# Nanobody substitutions at an interface with sulfopyruvate decarboxylase

The target was sulfopyruvate decarboxylase from Methanobacteriales. The site spanned several helices and adjoining loops, where charged side chains lay beside aromatic and aliphatic ones.

Target sequence: MDSSEAVYQGLKSAGINFIVSVPCVNLGKILEIIDEDEDIIHVPVTREEEGLGICAGAYFGGKKTAILMQNSGLGNCVNALGSLYQLYSLPIVMIMSHRGTEGEPIVGQVPMGKATPKVLDAMELEYFNPKNPTDAKGIISKSWDLSVDKGSPISILLDINYW

Starting nanobody (VHH) sequence: EVQLVESGGGVVQPGGSLRLSCAASGFTLGDHQMYWYRQAAGIERELIASINPVGITRYADSVKGRFTISRDNSENTMYLQMNSLRAEDTGLYYCVKYRGASSSTLDGRGQYHWGQGTLVTVSS

Backbone model:
């Protein structure tokens, strides 16, 4: 199963119908597939924190929401994840292309690559790191319901070797 | 150093009530999202209730309307009031706090601190 198709199929199976994105290299193929799906509203944004605000509004409007982003954007999400999502116990599925892990060709990605799990742990935000397309599809397909049940964001980190 | 100790379990008839307690130490309970899970014999642990730092609660459909999660921050203790108990509520009840660490599967038991559990038996 193609790595990008697995993510899309997982989101579709989860019932995700509203997606915010900040484009990056590894998300390109997924975003092309999403743009062809007439049942999914796709809103590209310039900053990840903006996307979190939009997804919260969409959730109150009855949508099942995901944000697709690179892990480096987590830094501009911290306040919204704490002061909006955790405070009001709001769900969201966060798909993160996790750069700066083993095998990363761009040295500038390494500091946030190492920090990403630590930031999520410090905020007590649950995340999964599936290693292959089958596991990714399976975890993502259940992630919206898990997020709702726990009253907290759920993150899926897809590292260099996943793609 | 994180310690979670459940109590209040016992044997009760259908339609009865029980109040479970979770005494926490090693952290401030009210600063964290806290959970109750249960496990019946031979099945996977089920998330049944949660409470966040500002008091927002969530419940599994199987217990909604019958169970109430609450806490007393001055006693560093969380509670689960269980009313209208049914035979299917029988199981081991756990107080749970998120710990961290990644998981490649949905079975993320190592990502949480678990108490030892308190047994609830609902039988006629």
């Amino acid at each position: 199963m193609d790595s990008s198709e697995a993510v899309y199929q997982g989101l579709k199976s989860a019932g995700i119908n509203f997606i915010v994105s900040v484009p990056c290299v590894n998300l390109g193929k997924i975003l092309e597939i999403i743009d062809e799906d007439e049942d999914i509203i796709h809103v590209p944004v310039t900053r990840e924190e903006e996307g979190l605000g939009i997804c919260a509004g969409a959730y109150f409007g009855g949508k099942k929401t995901a944000i697709l982003m690179q892990n480096s954007g987590l830094g501009n999400c911290v306040n919204a994840l704490g002061s909006l999502y955790q405070l009001y116990s709001l769900p969201i599925v966060m798909i993160m292309s996790h750069r700066g892990t083993e095998g990363e060709p761009i040295v500038g990605q390494v500091p946030m690559g190492k920090a990403t799990p630590k930031v999520l742990d410090a905020m007590e935000l649950e995340y999964f790191n599936p290693k292959n397309p089958t596991d990714a599809k399976g975890i993502i397909s259940k992630s919206w319901d898990l997020s709702v049940d726990k009253g907290s964001p759920i993150s899926i980190l897809l590292d260099i070797n996943y793609w | 150093e994180v310690q979670l100790v459940e109590s209040g379990g016992g044997v009760v008839q259908p339609g009865g009530s029980l109040r479970l307690s979770c005494a926490a130490s090693g952290f401030t309970l009210g600063d964290h999202q806290m959970y109750w899970y249960r496990q019946a014999a031979g099945i996977e642990r089920e998330l049944i209730a949660s409470i966040n730092p500002v008091g927002i609660t969530r419940y599994a459909d199987s217990v909604k309307g019958r169970f109430t999660i609450s806490r007393d921050n001055s006693e560093n203790t969380m509670y689960l009031q269980m009313n209208s108990l049914r035979a299917e509520d029988t199981g081991l009840y756990y107080c749970v706090k998120y710990r961290g660490a990644s998981s490649s599967t949905l079975d993320g038991r190592g990502q949480y601190h678990w108490g030892q559990g308190t047994l609830v038996t609902v039988s006629s």

Residues are numbered sequentially along each chain, not by an antibody scheme. The binder's CDR1 faced target Glu124 and Lys150, CDR2 lay against target Gln86 to Tyr88, and CDR3 ran along target Asp121 to Asn129.

All structures and binding effects were computed rather than measured. Each mutant was built on and compared with the baseline, the best design up to that point, and its substitutions were carried forward only where stated.

## Ala101 to Ile and Thr105 to Tyr

Changing Ala101 to Ile and Thr105 to Tyr in CDR3 left predicted affinity about the same. Position 101 lost its backbone hydrogen bond to target Asp121, and Tyr105 only grazed target Phe128, much as threonine had. Nearby, binder Tyr98 and Ser102 gained hydrogen bonds to target Asp121 and Tyr127, while binder Ser103 let go of target Phe128 and Asn129. These gains and losses may have cancelled.

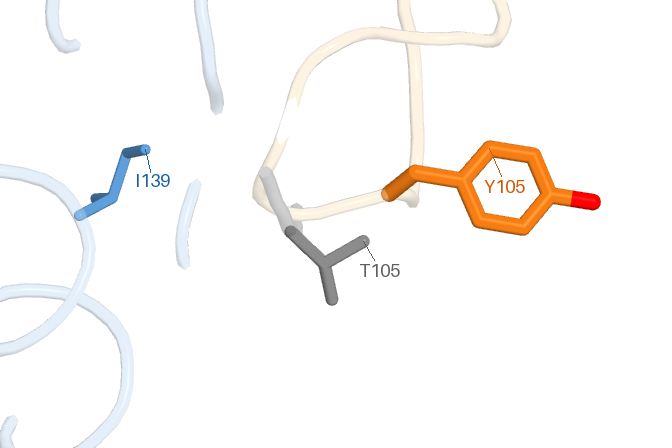
Thr105 to Tyr near target Ile139, with the old side chain in gray, the new one in orange and the target residue in blue. Each close-up shows one of several predicted models, with close polar atoms joined by dashes; the text follows the consensus of the predictions, so the two can differ.

## Ala101 to Met

The Ala101 to Met mutant was predicted to bind about as tightly as the baseline. The backbone hydrogen bond to target Asp121 again disappeared, and methionine only brushed that residue and target Tyr127. A longer hydrophobic side chain apparently found no pocket to fill.

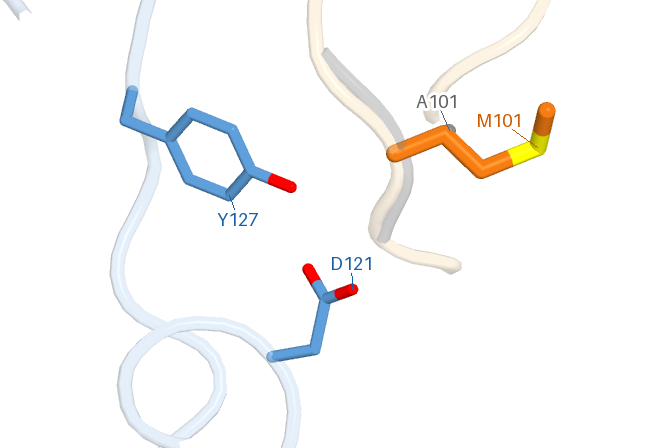
Ala101 to Met beside target Asp121 and Tyr127.

## Ser102 to Met and Leu106 to Ile

Together, Ser102 to Met and Leu106 to Ile in CDR3 were predicted to improve binding, and this mutant became the baseline. Serine had rested against target Tyr127, whereas Met102 also reached target Pro117 and Asn129 and formed a backbone hydrogen bond to Tyr127. Ile106 kept leucine's contacts with target Phe128, Ile139 and Lys142, although binder Ser103 came away from Phe128. Methionine's larger nonpolar surface was the likelier source of the gain, but neither substitution was tested alone.

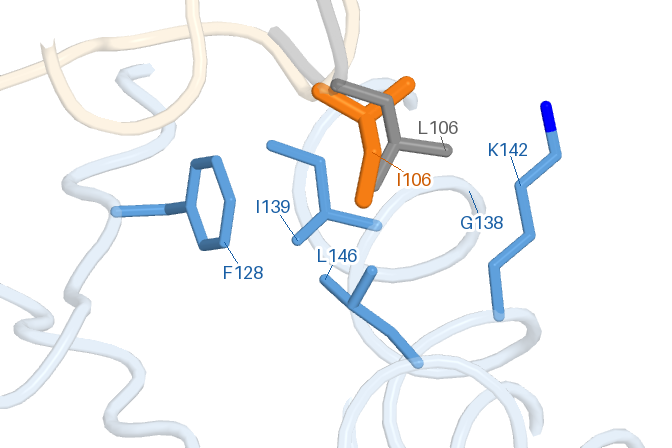
Leu106 to Ile among target Phe128, Gly138, Ile139, Lys142 and Leu146.

## Tyr35 to Gln and Ala101 to Leu

With Tyr35 changed to Gln in CDR1 and Ala101 to Leu in CDR3, predicted affinity was far lower. Tyr35 had lain against target Lys150, but the mutant could not be placed reliably, so its contacts were unknown. Since isoleucine and methionine had been tolerated at position 101, suspicion fell on the loss of the aromatic ring, which suits lysine's long, charged side chain.

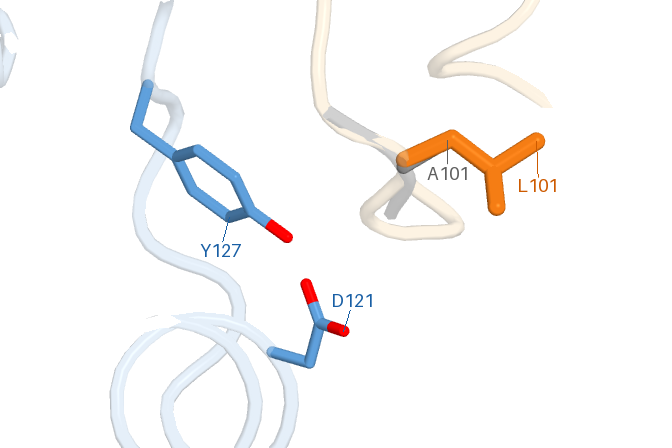
Ala101 to Leu with target Asp121 and Tyr127.

## Asn52 to His and Ala101 to Ser

Asn52 to His in CDR2, combined with Ala101 to Ser, was predicted to destabilize the complex greatly. Asparagine had hydrogen-bonded to the backbone of target Gln86 and Leu87. Histidine merely leaned on Gln86, and binder Ile56 lost contact with target Tyr88. Ser101 made only the glancing contacts that alanine made in this baseline. The bulkier ring probably fitted poorly where a compact amide had met the backbone, though an effect of serine could not be excluded.

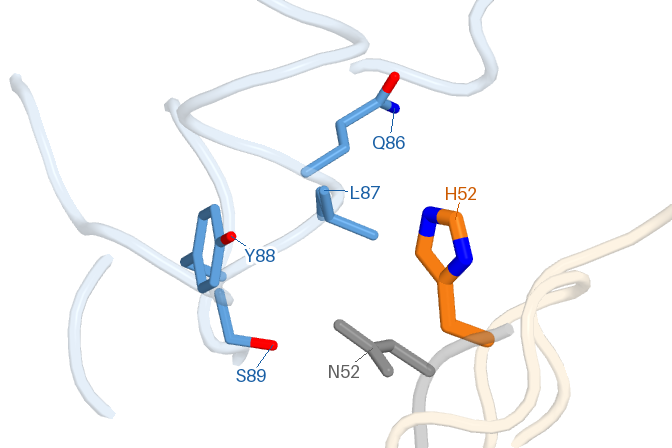
Asn52 to His beside target Gln86, Leu87, Tyr88 and Ser89.

## Tyr112 to Ala

The modelled interaction got much weaker when Tyr112 in CDR3 was cut back to Ala. Tyrosine had hydrogen-bonded to target Glu126 and Lys150, bridging separate segments of the site. No dependable binding geometry emerged for the mutant, but a methyl group has neither the reach nor the polarity for that bridge, which plausibly explained the loss.

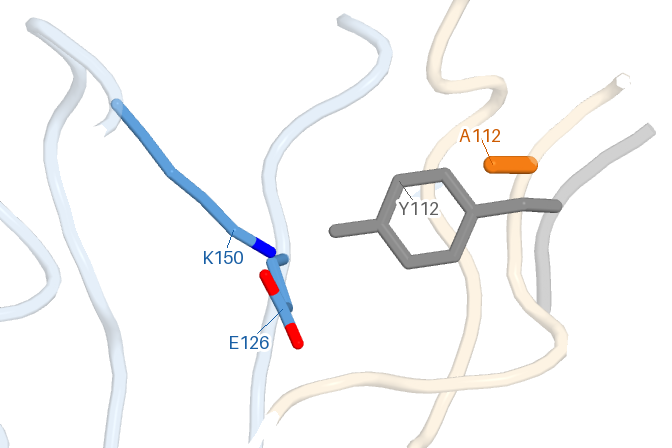
Tyr112 to Ala with target Glu126 and Lys150.

## Gln33 to Phe

Gln33 to Phe in CDR1 made no appreciable difference to predicted affinity. Glutamine's hydrogen bond to the backbone of target Lys150 gave way to ring packing against target Gln86 and Ser152. Binder Ser50 also gained a hydrogen bond to the backbone of target Asp149, and binder Asn52 one to target Ser89. The new contacts seemed to make up for the lost bond without surpassing it.

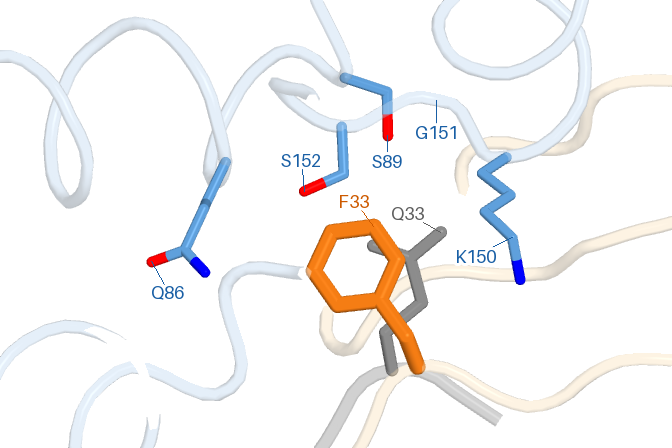
Gln33 to Phe among target Gln86, Ser89, Lys150, Gly151 and Ser152.

## Lys97 to Asn

The CDR3 mutant Lys97 to Asn was predicted to bind far more weakly. Lysine had formed a salt bridge with target Glu124, whereas the shorter, neutral asparagine made no lasting contact. The nanobody shifted, and its Met102 came away from target Pro117, Tyr127 and Asn129. The charge pair thus appeared to help position the rest of the loop.

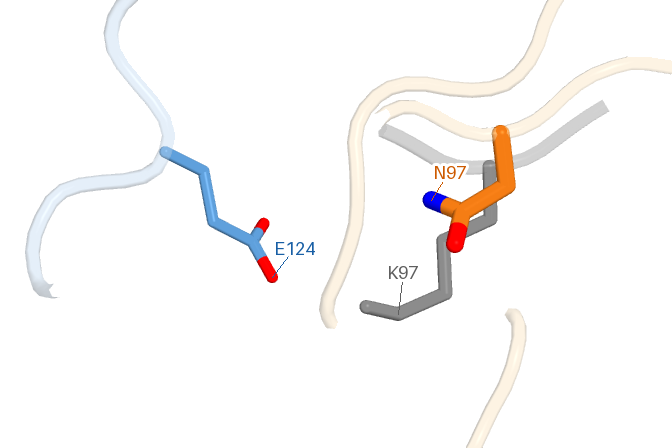
Lys97 to Asn near target Glu124.

## Arg58 to Lys and Tyr112 to Thr

Pairing Arg58 to Lys in CDR2 with Tyr112 to Thr was predicted to impair binding severely. Lysine kept the positive charge and the contact with target Gly151, but lost arginine's hydrogen bonds to the side chain and backbone of target Ser89. Threonine lost the bonds to target Glu126 and Lys150. Given the alanine result, removing Tyr112 could have been enough, so the cost at position 58 remained uncertain.

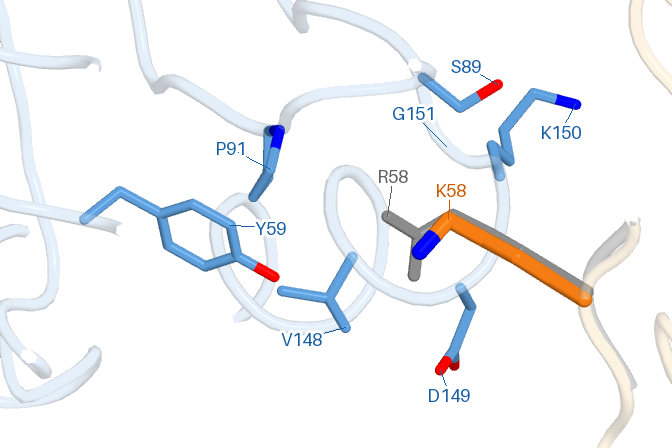
Arg58 to Lys with nearby target residues including Ser89, Asp149 and Gly151.

## His32 to Phe and Ser50 to Gly

Predicted affinity was lower after His32 to Phe in CDR1 and Ser50 to Gly in CDR2. Phenylalanine still touched target Glu124 but could not reproduce histidine's hydrogen bond to it. Glycine gave up a faint contact with target Lys150, and binder Gln33 lost its bond to that residue's backbone. A nonpolar ring was probably a poorer partner for the carboxylate, although the two effects were not separated.

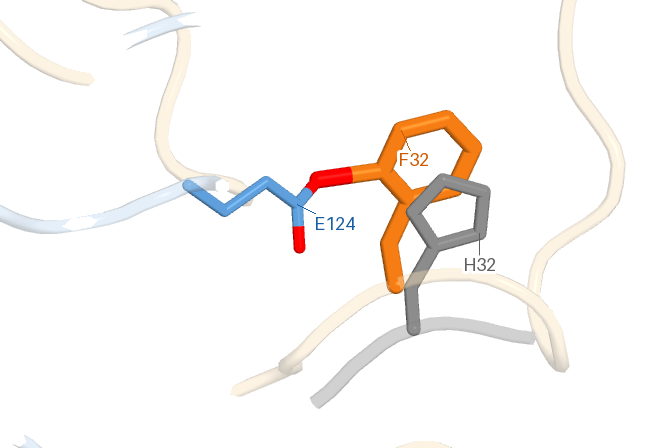
His32 to Phe beside target Glu124.

## Arg109 to Lys

The modelled interaction was essentially unchanged by Arg109 to Lys in CDR3. Neither side chain engaged the target consistently, and the charge was conserved, so there was presumably little to gain or lose.

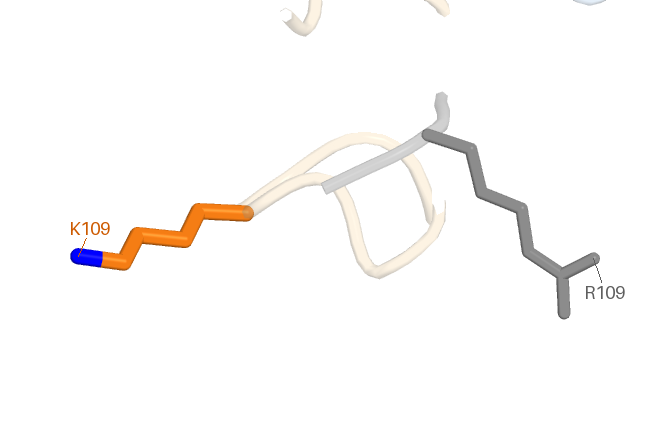
Arg109 to Lys, with the old binder laid onto the new pose and no target residue close enough to draw.

## Ile56 to Leu and Tyr112 to Leu

A mutant carrying Ile56 to Leu in CDR2 and Tyr112 to Leu was predicted to bind more weakly. Leu56 stayed against target Tyr88 but lost contact with target Ser89, which gained a hydrogen bond with binder Asn52. Leu112 only skimmed target Lys150 and made neither of tyrosine's hydrogen bonds. The drop was smaller than in the mutants with alanine or threonine at 112, but hydrophobic bulk did not appear to replace the phenol.

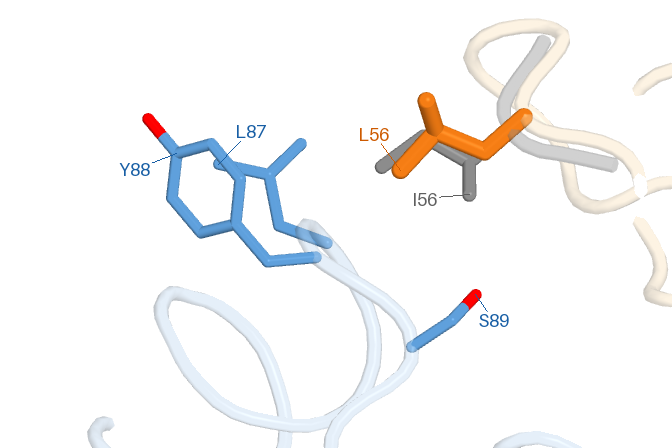
Ile56 to Leu next to target Leu87, Tyr88 and Ser89.

## Gln33 to Ser

Shortening Gln33 to Ser was predicted to destabilize the complex. Serine lost the hydrogen bond to the backbone of target Lys150 and found no other stable partner, while binder Ile106 parted from target Ile139. Set beside the phenylalanine mutant, this suggested that position 33 needed enough length to reach the target, whether by hydrogen bonding or by packing.

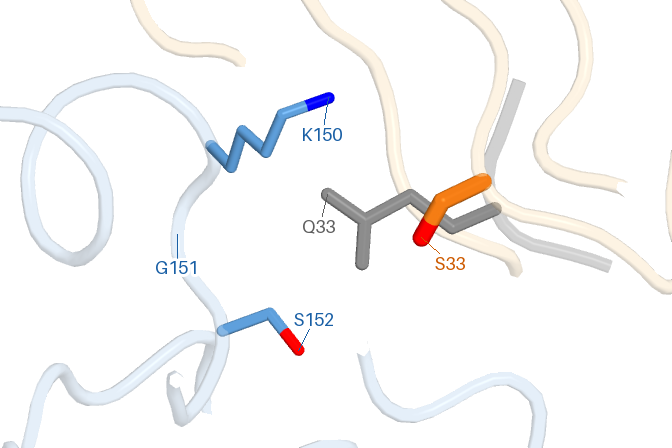
Gln33 to Ser near target Lys150, Gly151 and Ser152.

## Ser50 to Arg and Tyr112 to Val

The modelled interaction got weaker with Ser50 to Arg and Tyr112 to Val. Arginine reached much farther than serine, hydrogen-bonding to the backbone of target Val148 and Asp149 and lying along target Lys150 and Gly151. Valine made no persistent contact. The nanobody shifted, gaining hydrogen bonds through its Gln33 and Tyr35 but losing those from its Tyr37 to target Lys150 and its Asn52 to target Gln86. The new contacts may have partly offset the missing tyrosine.

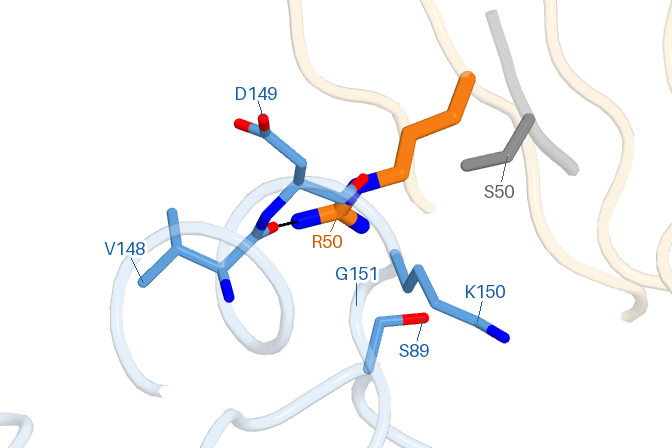
Ser50 to Arg among target Ser89, Val148, Asp149, Lys150 and Gly151.

## His32 to Ala and Met102 to Tyr

His32 to Ala together with Met102 to Tyr was predicted to impair binding greatly. Histidine had bonded to target Glu124, and methionine had fitted against target Pro117, Tyr127 and Asn129. The mutant's structure was too uncertain to show whether the missing polar ring, the bulkier residue at 102 or both were responsible.

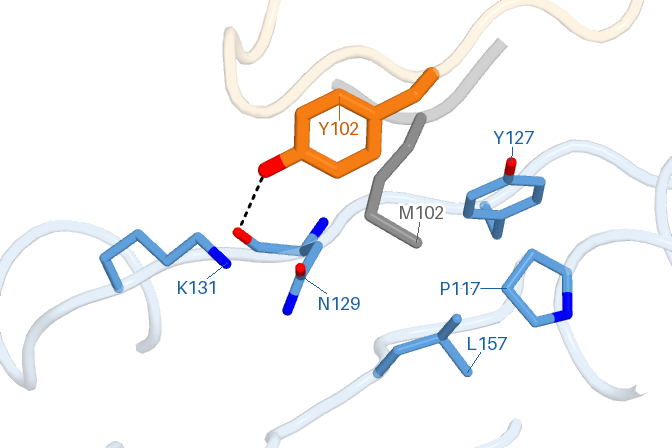
Met102 to Tyr with target Pro117, Tyr127, Asn129, Lys131 and Leu157.

## Ala101 to Gly

The Ala101 to Gly mutant was predicted to bind far more tightly and became the baseline. Alanine had been in marginal contact with target Asp121 and Tyr127, whereas glycine formed a backbone hydrogen bond to Asp121. That bond was unlikely to be the whole explanation, since the starting design had it and lost it without penalty in the isoleucine and methionine mutants. Glycine's wider range of backbone angles may have let CDR3 make the bond with less strain while Met102 stayed in place.

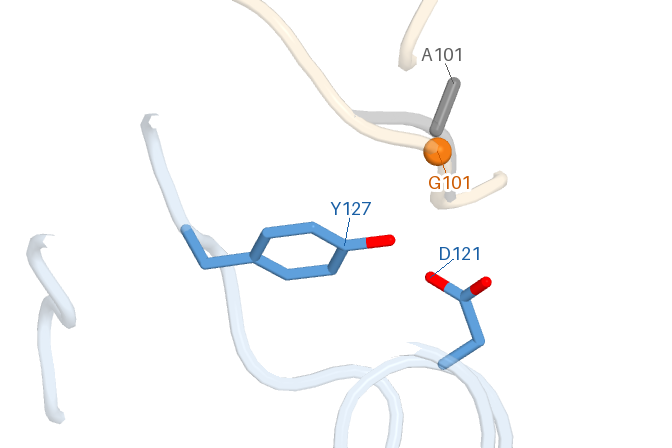
Ala101 to Gly beside target Asp121 and Tyr127.

## Ile106 to Leu and Gly108 to Thr

Predicted affinity was higher with Ile106 to Leu and Gly108 to Thr in CDR3, and both were kept. Leucine, the starting residue at 106, stayed against target Phe128 and Lys142 and exchanged target Leu146 for Ile139. Thr108 settled against Phe128, where glycine had offered no side chain, and binder Asn52 gained a hydrogen bond to target Ser89. Fuller coverage of the aromatic ring was a plausible cause, though neither substitution could be credited alone.

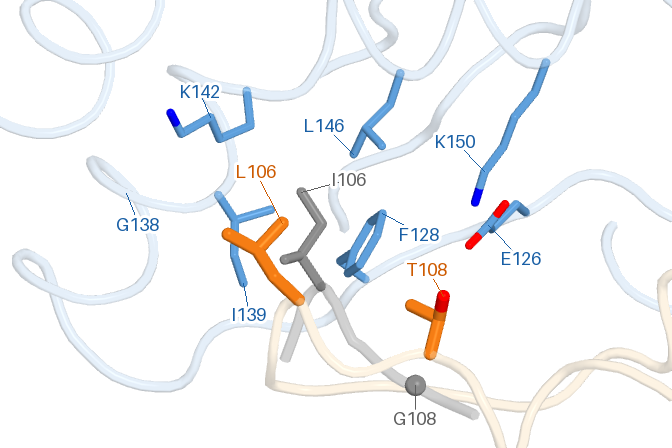
Ile106 to Leu and Gly108 to Thr with target residues including Phe128, Ile139, Lys142 and Leu146.

## The final design and the preferences of the site

The last mutant was the best overall. It differed from the start by Ala101 to Gly, Ser102 to Met and Gly108 to Thr. Its predicted affinity was far higher than that of the start, and its interface was modelled with confidence.

Final nanobody sequence: EVQLVESGGGVVQPGGSLRLSCAASGFTLGDHQMYWYRQAAGIERELIASINPVGITRYADSVKGRFTISRDNSENTMYLQMNSLRAEDTGLYYCVKYRGGMSSTLDTRGQYHWGQGTLVTVSS

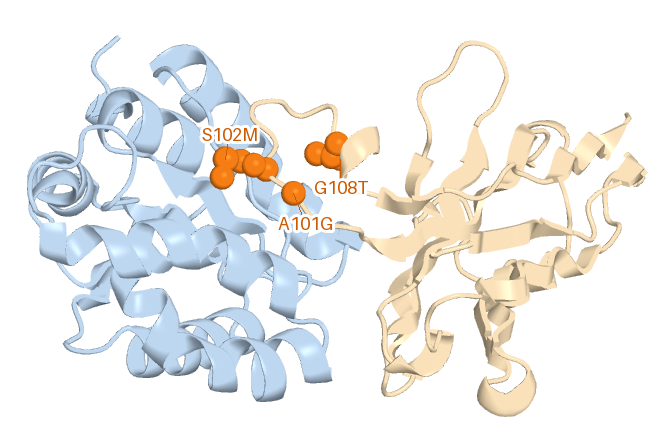
The whole final complex, with the target in pale blue, the binder in pale orange and side chains that differ from the start as orange spheres.

The predictions favored a binder with long polar anchors: Lys97 paired with target Glu124, and Tyr112 bridging target Glu126 and Lys150. Between them, CDR3 did best with glycine at 101, a flexible nonpolar methionine at 102 against target Pro117 and Tyr127, and Leu106 and Thr108 around target Phe128. Binder position 33 needed a side chain with reach, such as glutamine or phenylalanine. Evidence from paired substitutions, which was less direct, also favored keeping the binder's His32, Asn52 and Arg58 as hydrogen-bonding partners and its Tyr35 against target Lys150.

The predictions argued against short side chains at binder positions 33 and 97, small or aliphatic replacements for Tyr112, and giving up side-chain hydrogen bonds without compensating contacts. Added bulk at binder position 101 and a conservative exchange at 109 brought no predicted benefit.